Engineer: The target is a fibronectin type-III domain-containing protein from Euteleostomi: MVIKNRDDNELPGPPSKPQVTDVTKNSVSLSWQPGLAGATPISSFVIEAFSQSVSNSWQTVADHVKTTQYTVKGLRPNTIYLFMVRAVNTQGLSDPSPMSEPVRTQGTWISLHGTVE

The starting nanobody, numbered sequentially along its chain, is: DVQLVESGGGLVQPGGSLRLSCAYSGSISKINFMDWYRQAPGKERELVAGIDSLKPSDADSTNYADSVKGRFTISRDSAKNTVYLQMNSLKPEDTAVYYCNAKLPAYPGLETYWGQGTQVTVSS

The predicted pose of the binder on its target:
């Protein structure tokens, strides 16, 4: 018999796959649904991002998120990102959501008349 | 596993045109992005043009670097599994090795594939 190291009823279920709702050159807006509650209510969410060209690893880009929508800022332009979300309760973190669809931030490389951001 | 084969590079005079092709094969159903990059001597590789979806049911979403917008056109032929870069009004500053690139999601991240590149030289 395999006993899980944490009780599945104590932790929240994973959120739904985050949907990309808006993209700029330096930000991505995400929306998701919470998963099942665990033993205690979901208190917040953690957002993780991946890009091969930045860190080649998953990084926490937001925590203590109290809503099911969030705009991740400080991203590189013209860069492909993936996102996952985890729910938090007093017992800990959920498993991650499915990965978002990959999304490319907007960007233009420098124009000769100096209008780039 | 994805394979990319580029063709169509060459020597051309300023104002001329070339059409690059990138034939893709292998595990292609998951490809999210097909892009053209270029690298001039002593410079970093830069995105030139890209298509954000190759799915037959999706409309194309294309992106261009400002330096090529209006002169270059990226397109695809899904029946031939080929992406094209039509390059018009070529300038000496377009001289570079042009690379085809494919990206697809593969938990826990992305898989990225590069072609070997094709040289484009714009010189009188």
């Amino acid at each position: 018999m395999v006993i899980k190291n944490r009780d599945d009823n104590e932790l929240p279920g994973p959120p739904s796959k985050p949907q990309v709702t808006d993209v700029t050159k330096n930000s991505v807006s995400l929306s998701w649904q919470p998963g099942l509650a665990g033993a205690t209510p979901i208190s917040s969410f953690v957002i993780e991002a991946f890009s091969q060209s930045v860190s080649n690893s998953w990084q926490t880009v937001a925590d203590h998120v109290k809503t099911t929508q969030y705009t991740v800022k400080g991203l590189r332009p013209n860069t492909i990102y993936l996102f996952m979300v985890r729910a938090v309760n007093t017992q800990g973190l959920s498993d991650p959501s499915p990965m978002s669809e990959p999304v490319r931030t907007q960007g233009t490389w420098i124009s000769l008349h100096g209008t780039v951001e | 596993d994805v394979q990319l084969v580029e063709s169509g590079g060459g020597l051309v005079q300023p104002g001329g045109s070339l059409r690059l092709s990138c034939a893709y094969s292998g595990s292609i159903s998951k490809i999210n992005f097909m892009d053209w990059y270029r690298q001039a001597p002593g410079k970093e590789r830069e995105l030139v043009a890209g298509i954000d979806s190759l799915k037959p049911s999706d409309a194309d979403s294309t992106n261009y670097a400002d330096s090529v917008k209006g002169r270059f056109t990226i397109s695809r032929d899904s029946a031939k599994n080929t992406v094209y870069l039509q390059m018009n009004s070529l300038k000496p500053e377009d001289t570079a090795v042009y690379y085809c690139n494919a990206k697809l999601p593969a938990y826990p991240g992305l898989e990225t594939y590069w072609g070997q590149g094709t040289q484009v030289t714009v010189s009188s």

Analyst: Every structure and binding effect here is computed rather than measured.

Engineer: The first trial changes the binder's proline 108 to arginine in CDR3, where its backbone hydrogen-bonds to target Trp58. Is that a gain or a loss for binding, in your view?

Analyst: A predicted wash, so the start remains the working design. The backbone bond survives, probably because it needs no particular side chain. Arg108 sits near the target's like-charged Arg86, and binder Tyr107 leaves target Met99.

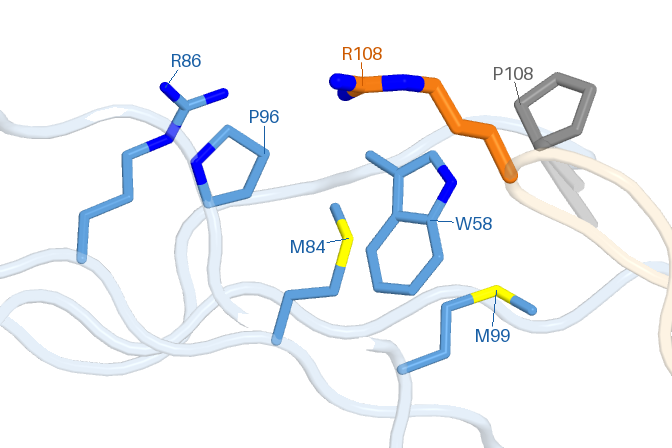
Proline 108 (gray) to arginine (orange), with target residues including Trp58, Arg86 and Met99 in blue. Here and below, any dashes link polar atoms that lie close in one sampled model; only those that persist from model to model count as bonds in the text.

Engineer: Binder Asp35 in CDR1 forms a salt bridge with target Arg104, while CDR3's Gly109 grazes target Phe50, Leu82 and Met99. Any benefit from aspartate 35 to glutamate with glycine 109 to tryptophan?

Analyst: None, the pair is a predicted liability. No reliable binding arrangement emerges. Both side chains grow, so crowding is plausible, but neither can be singled out.

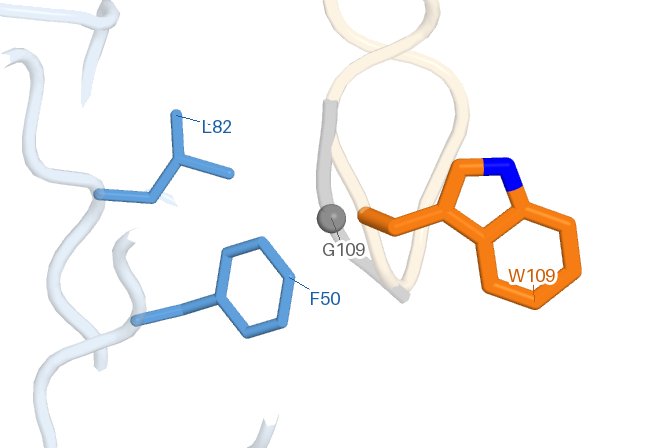
Glycine 109 to tryptophan, with target Phe50 and Leu82.

Engineer: CDR3's Pro105 rests against target Pro102. Is the binder improved by proline 105 to phenylalanine?

Analyst: It appears not; predicted binding worsens. The binder's placement becomes uncertain, perhaps because a large, rigid ring doesn't fit here.

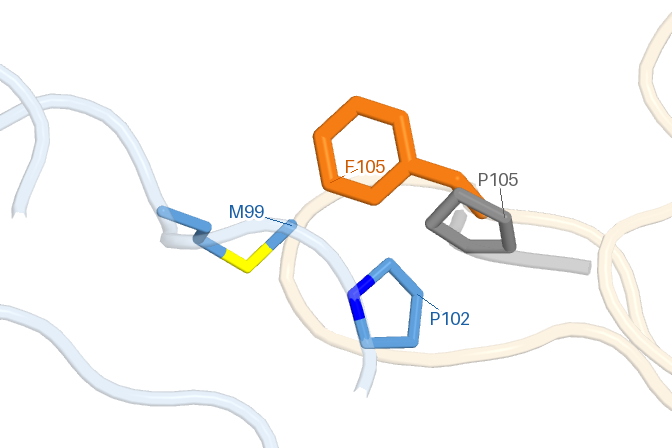
Proline 105 to phenylalanine, with target Met99 and Pro102.

Engineer: CDR2's Gly50 only brushes target Arg104. How does glycine 50 to aspartate stack up against the working design?

Analyst: Behind it in the predictions, with no dependable pose. An acid near arginine sounds attractive, but there may be little room for a side chain.

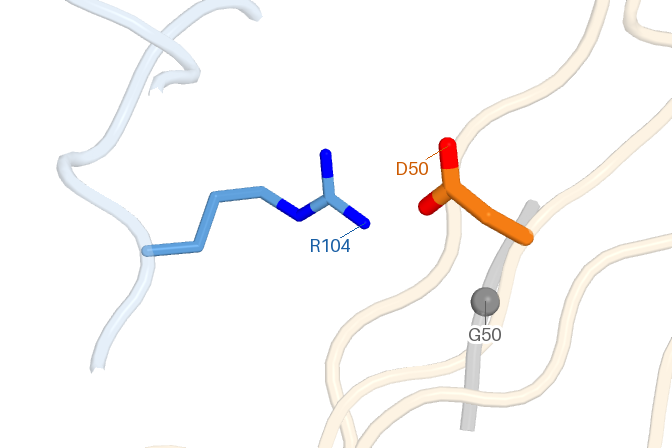
Glycine 50 to aspartate, with target Arg104.

Engineer: Back at the contact with target Pro102, is proline 105 to leucine a gain or a loss?

Analyst: Seemingly neither, as modelled, and it isn't kept. Leucine lies against target Leu82 and Met99 instead, apparently trading one nonpolar contact for comparable ones.

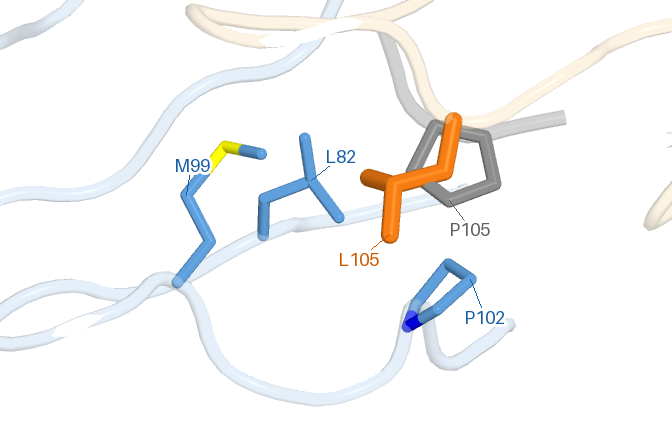
Proline 105 to leucine, with target Leu82, Met99 and Pro102.

Engineer: CDR3's Lys103 leans on target Ile80. Any binding benefit from lysine 103 to isoleucine?

Analyst: Yes, a predicted benefit, and this becomes the working design. Ile103 still meets Ile80, the pose shifts, and binder framework residue Asn63 reaches target Trp109. A branched hydrocarbon probably suits that nonpolar neighbour better than a charged side chain that prefers water.

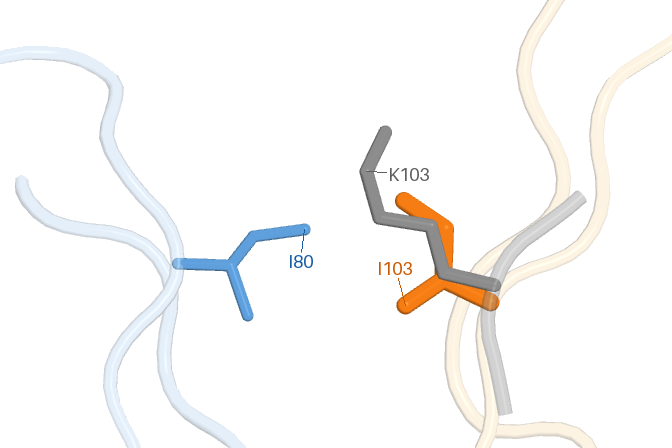
Lysine 103 to isoleucine, with target Ile80.

Engineer: CDR1's Phe33 nestles among target Ile80, Pro102, Val103 and Arg104, and binder Gly109 still skims target Phe50, Leu82 and Met99. Is the binder improved by phenylalanine 33 to tyrosine with glycine 109 to leucine?

Analyst: It appears not; computed binding is far worse, without a convincing complex. Either the hydroxyl or the leucine's bulk could be responsible.

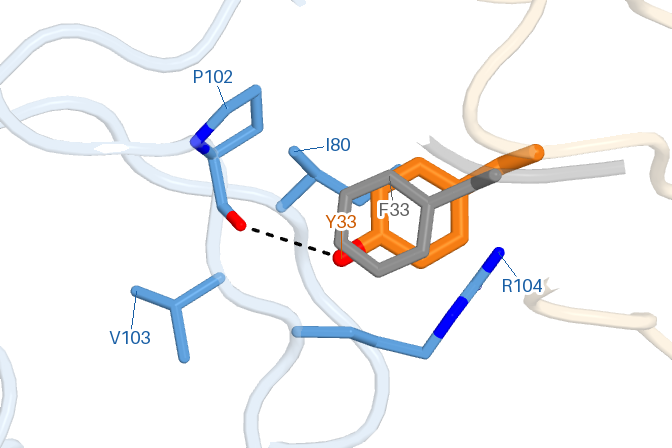
Phenylalanine 33 to tyrosine, with target Ile80, Pro102, Val103 and Arg104.

Engineer: With binder Ile103 in place, how does proline 108 to arginine, at the backbone bond to target Trp58, compare?

Analyst: Roughly level by prediction, so proline stays. The bond persists, and the arginine again approaches target Arg86. Binder Asn63, Ile103 and Pro105 lose their contacts with target Trp109, Ile80 and Pro102 respectively, so the contacts don't readily explain the tie.

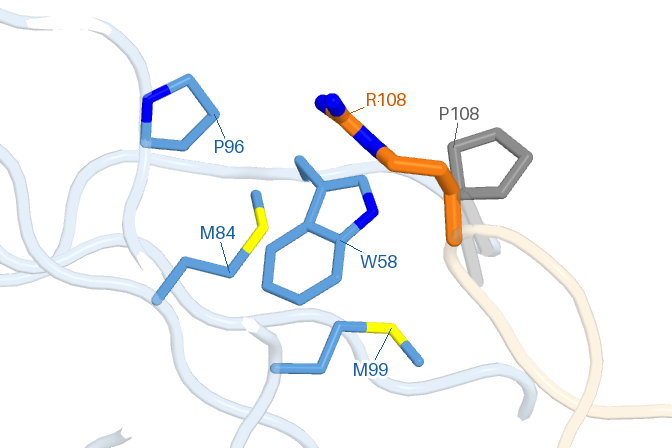
Proline 108 to arginine, with target Trp58, Met84, Pro96 and Met99.

Engineer: CDR3's Leu110 sits against target Phe50, Ile80, Leu82 and Pro102. Would you call leucine 110 to glutamine a gain or a loss?

Analyst: A large predicted loss, leaving no trustworthy pose. Glutamine is similar in size, but its amide would probably give up water without finding hydrogen-bond partners on that greasy patch.

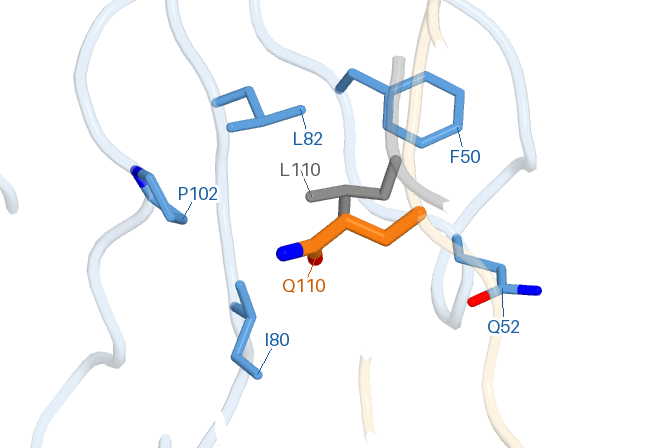
Leucine 110 to glutamine, with target Phe50, Gln52, Ile80, Leu82 and Pro102.

Engineer: Any benefit from phenylalanine 33 to tyrosine with proline 108 to arginine? That alters the ring beside target Ile80 and Pro102 and the residue bonded to target Trp58.

Analyst: None, it's a severe liability as computed, and the binder can't be placed reliably. Tyrosine is the likelier cause, since the arginine alone changes little.

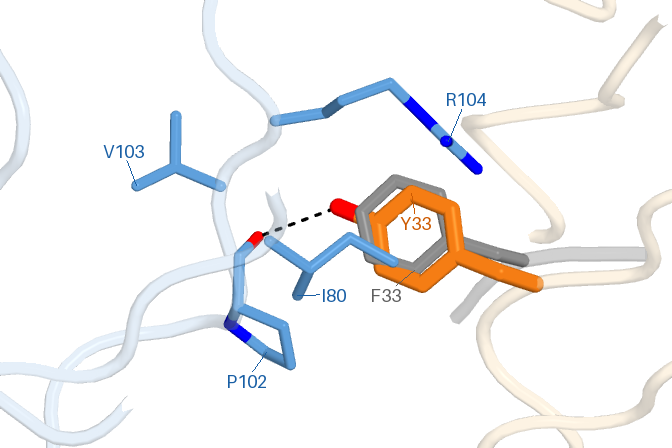
Phenylalanine 33 to tyrosine, shown with target Ile80, Pro102, Val103 and Arg104.

Engineer: CDR2's Asp52 makes a salt bridge with target Arg104. Is the binder improved by aspartate 52 to leucine?

Analyst: It appears not; modelled binding worsens. Leucine still touches Arg104, but nonpolar contact seemingly can't replace the charge pairing in this pose.

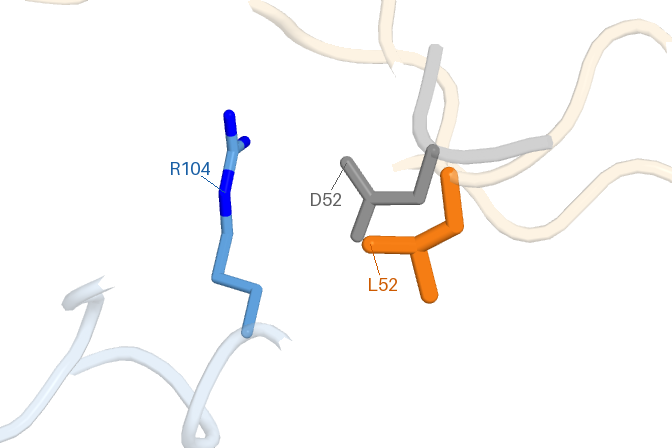
Aspartate 52 to leucine, with target Arg104.

Engineer: CDR3's Tyr107 lies on target Met99. How does tyrosine 107 to valine stack up?

Analyst: About level in predicted binding, and it isn't carried forward. The shorter valine hardly reaches Met99, and binder Leu110 slips off target Pro102. That suggests the tyrosine's contact contributes little.

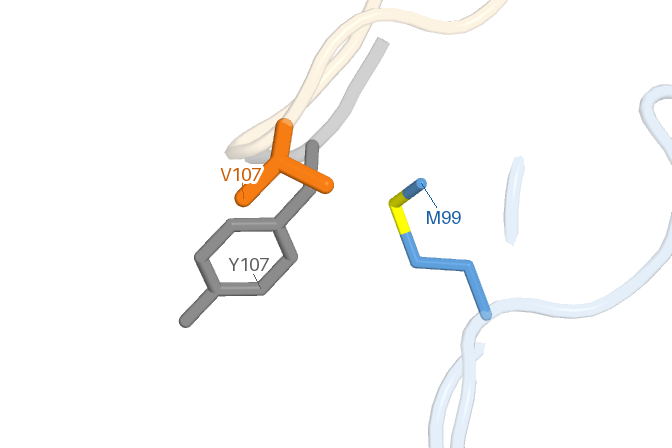
Tyrosine 107 to valine, with target Met99.

Engineer: Take phenylalanine 33 to tyrosine alone, amid target Ile80, Pro102, Val103 and Arg104. Gain or loss?

Analyst: A large computed loss, with no well-defined complex. The added hydroxyl is enough by itself, probably because this snug site offers it neither space nor a partner. It could also account for both paired trials containing it.

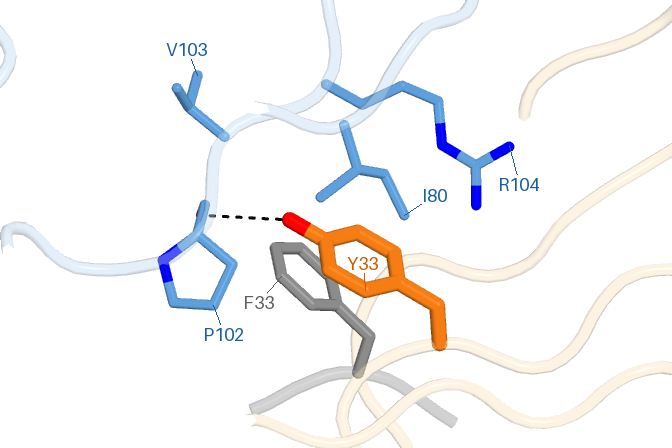
Phenylalanine 33 to tyrosine, alongside target Ile80, Pro102, Val103 and Arg104.

Engineer: CDR2's Leu54 has no consistent target contact, and CDR3's Thr112 hydrogen-bonds to target Gln52. Any benefit from leucine 54 to arginine with threonine 112 to asparagine?

Analyst: Yes, a large predicted benefit, and both enter the working design. Arg54 forms a salt bridge with target Glu101 and a hydrogen bond to the backbone of target Pro102, while Asn112 keeps the Gln52 bond.

The pose shifts too. Binder Asn63 leaves target Trp109, settles against target Arg104, and hydrogen-bonds to target Asn78 and the backbone of target Thr105. Binder Asp52 loses its bridge to Arg104. Arginine's reach and charge look like the main contribution, though this trial doesn't separate the substitutions.

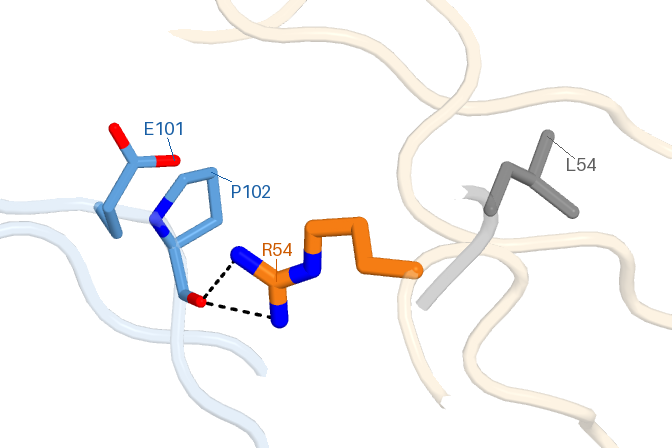
Leucine 54 to arginine, with target Glu101 and Pro102.

Engineer: Binder Pro108 still bonds to target Trp58 through its backbone. Is this new design improved by proline 108 to arginine?

Analyst: It appears not; expected binding is about the same, so proline stays. The Trp58 bond holds, and binder Lys69 and Leu110 gain hydrogen bonds with target Thr108 and Gln52 respectively. Binder Asn32 and Pro105 leave target Pro102, and binder Tyr107 leaves target Met99. These changes may cancel out.

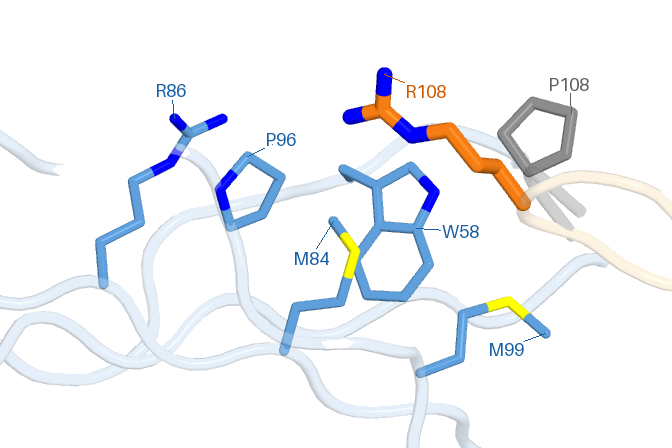
Proline 108 to arginine, with target residues including Trp58, Arg86 and Met99.

Engineer: CDR1's Asn32 and CDR3's Pro105 both touch target Pro102. How does asparagine 32 to glutamine with proline 105 to leucine compare with the working design?

Analyst: Far behind it, as predicted. Gln32 keeps Pro102, and Leu105 moves to target Leu82 and Met99. Binder Phe33 loses target Val103, binder Leu110 loses Pro102, and binder Tyr64 loses its backbone bond to target Asn78. The fit seems to loosen broadly. Leu105 alone is tolerated in the starting design, but the pose has since shifted, so glutamine can't take sole blame.

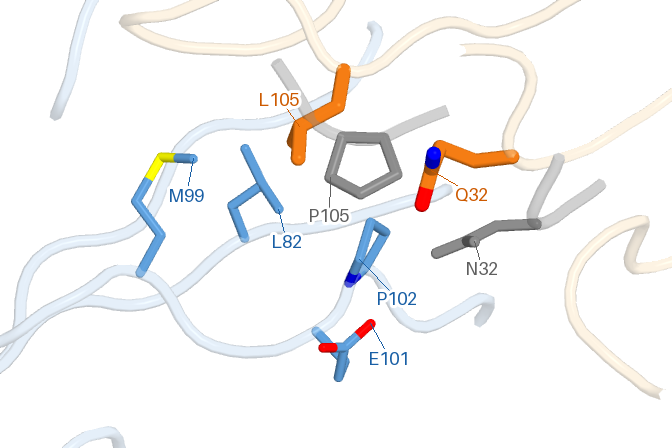
Proline 105 to leucine and asparagine 32 to glutamine, with target Leu82, Met99, Glu101 and Pro102.

Engineer: Binder Arg54 holds target Glu101 and the Pro102 backbone. Is arginine 54 to tryptophan a gain or a loss?

Analyst: A large modelled loss. Tryptophan merely grazes Glu101, and binder Asn63 loses target Asn78, Arg104 and Thr105, although binder Leu110 gains a backbone bond to target Gln52. This suggests that arginine's charge and hydrogen bonding anchor the pose in a way bulk cannot.

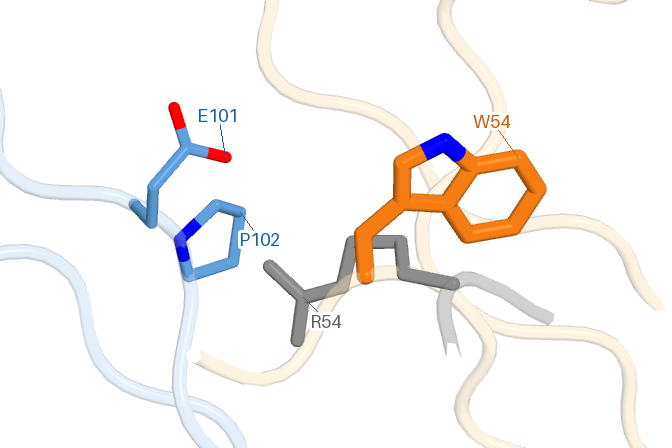
Arginine 54 to tryptophan, with target Glu101 and Pro102.

Engineer: Binder Asp35 retains its salt bridge with target Arg104. Any benefit from aspartate 35 to leucine?

Analyst: None, it's a major predicted liability, and no credible pose remains. Leucine probably leaves Arg104 in the interface without a countercharge.

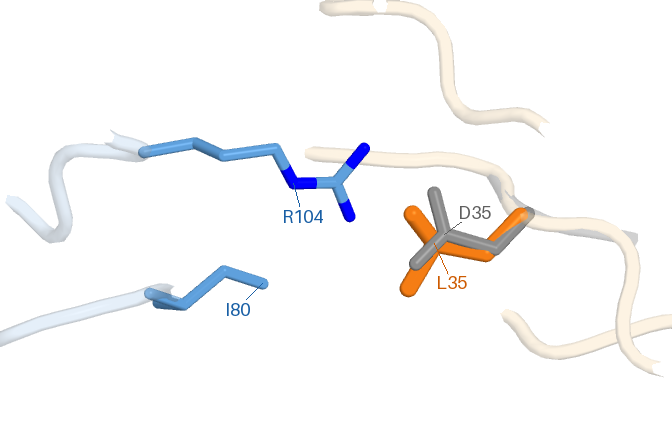
Aspartate 35 to leucine, laid onto the earlier design's pose, with target Ile80 and Arg104.

Engineer: Which design comes out best overall?

Analyst: The one carrying lysine 103 to isoleucine, leucine 54 to arginine and threonine 112 to asparagine. It is predicted to bind far better than the start, with a confidently modelled interface: DVQLVESGGGLVQPGGSLRLSCAYSGSISKINFMDWYRQAPGKERELVAGIDSRKPSDADSTNYADSVKGRFTISRDSAKNTVYLQMNSLKPEDTAVYYCNAILPAYPGLENYWGQGTQVTVSS

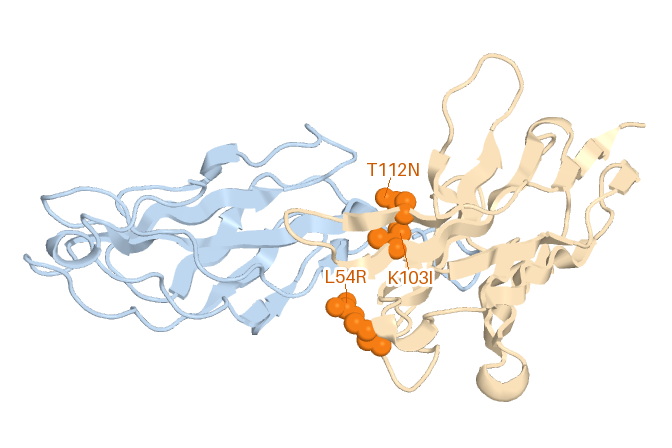
The whole final complex, with the target pale blue, the binder pale orange and side chains that differ from the start as orange spheres.

Engineer: What does this target want from a binder?

Analyst: The predictions favor a nonpolar core flanked by matched charges. Binder Phe33, Ile103 and Leu110 together cover the target's patch of Phe50, Ile80, Leu82 and Pro102. Beside it, they favor aspartate at binder position 35 for target Arg104, and arginine at 54 for target Glu101. Binder Asn63 and Tyr64 add hydrogen bonds to target Asn78, as binder Asn112 does to target Gln52. Binder positions 107 and 108 tolerate the substitutions tried without gaining from them.

On the binder, the predictions argue against a hydroxyl on Phe33, a polar amide at 110, aspartate at 50, phenylalanine at 105, enlarging 32 and 105 together, and replacing a salt-bridging residue with a hydrophobic one.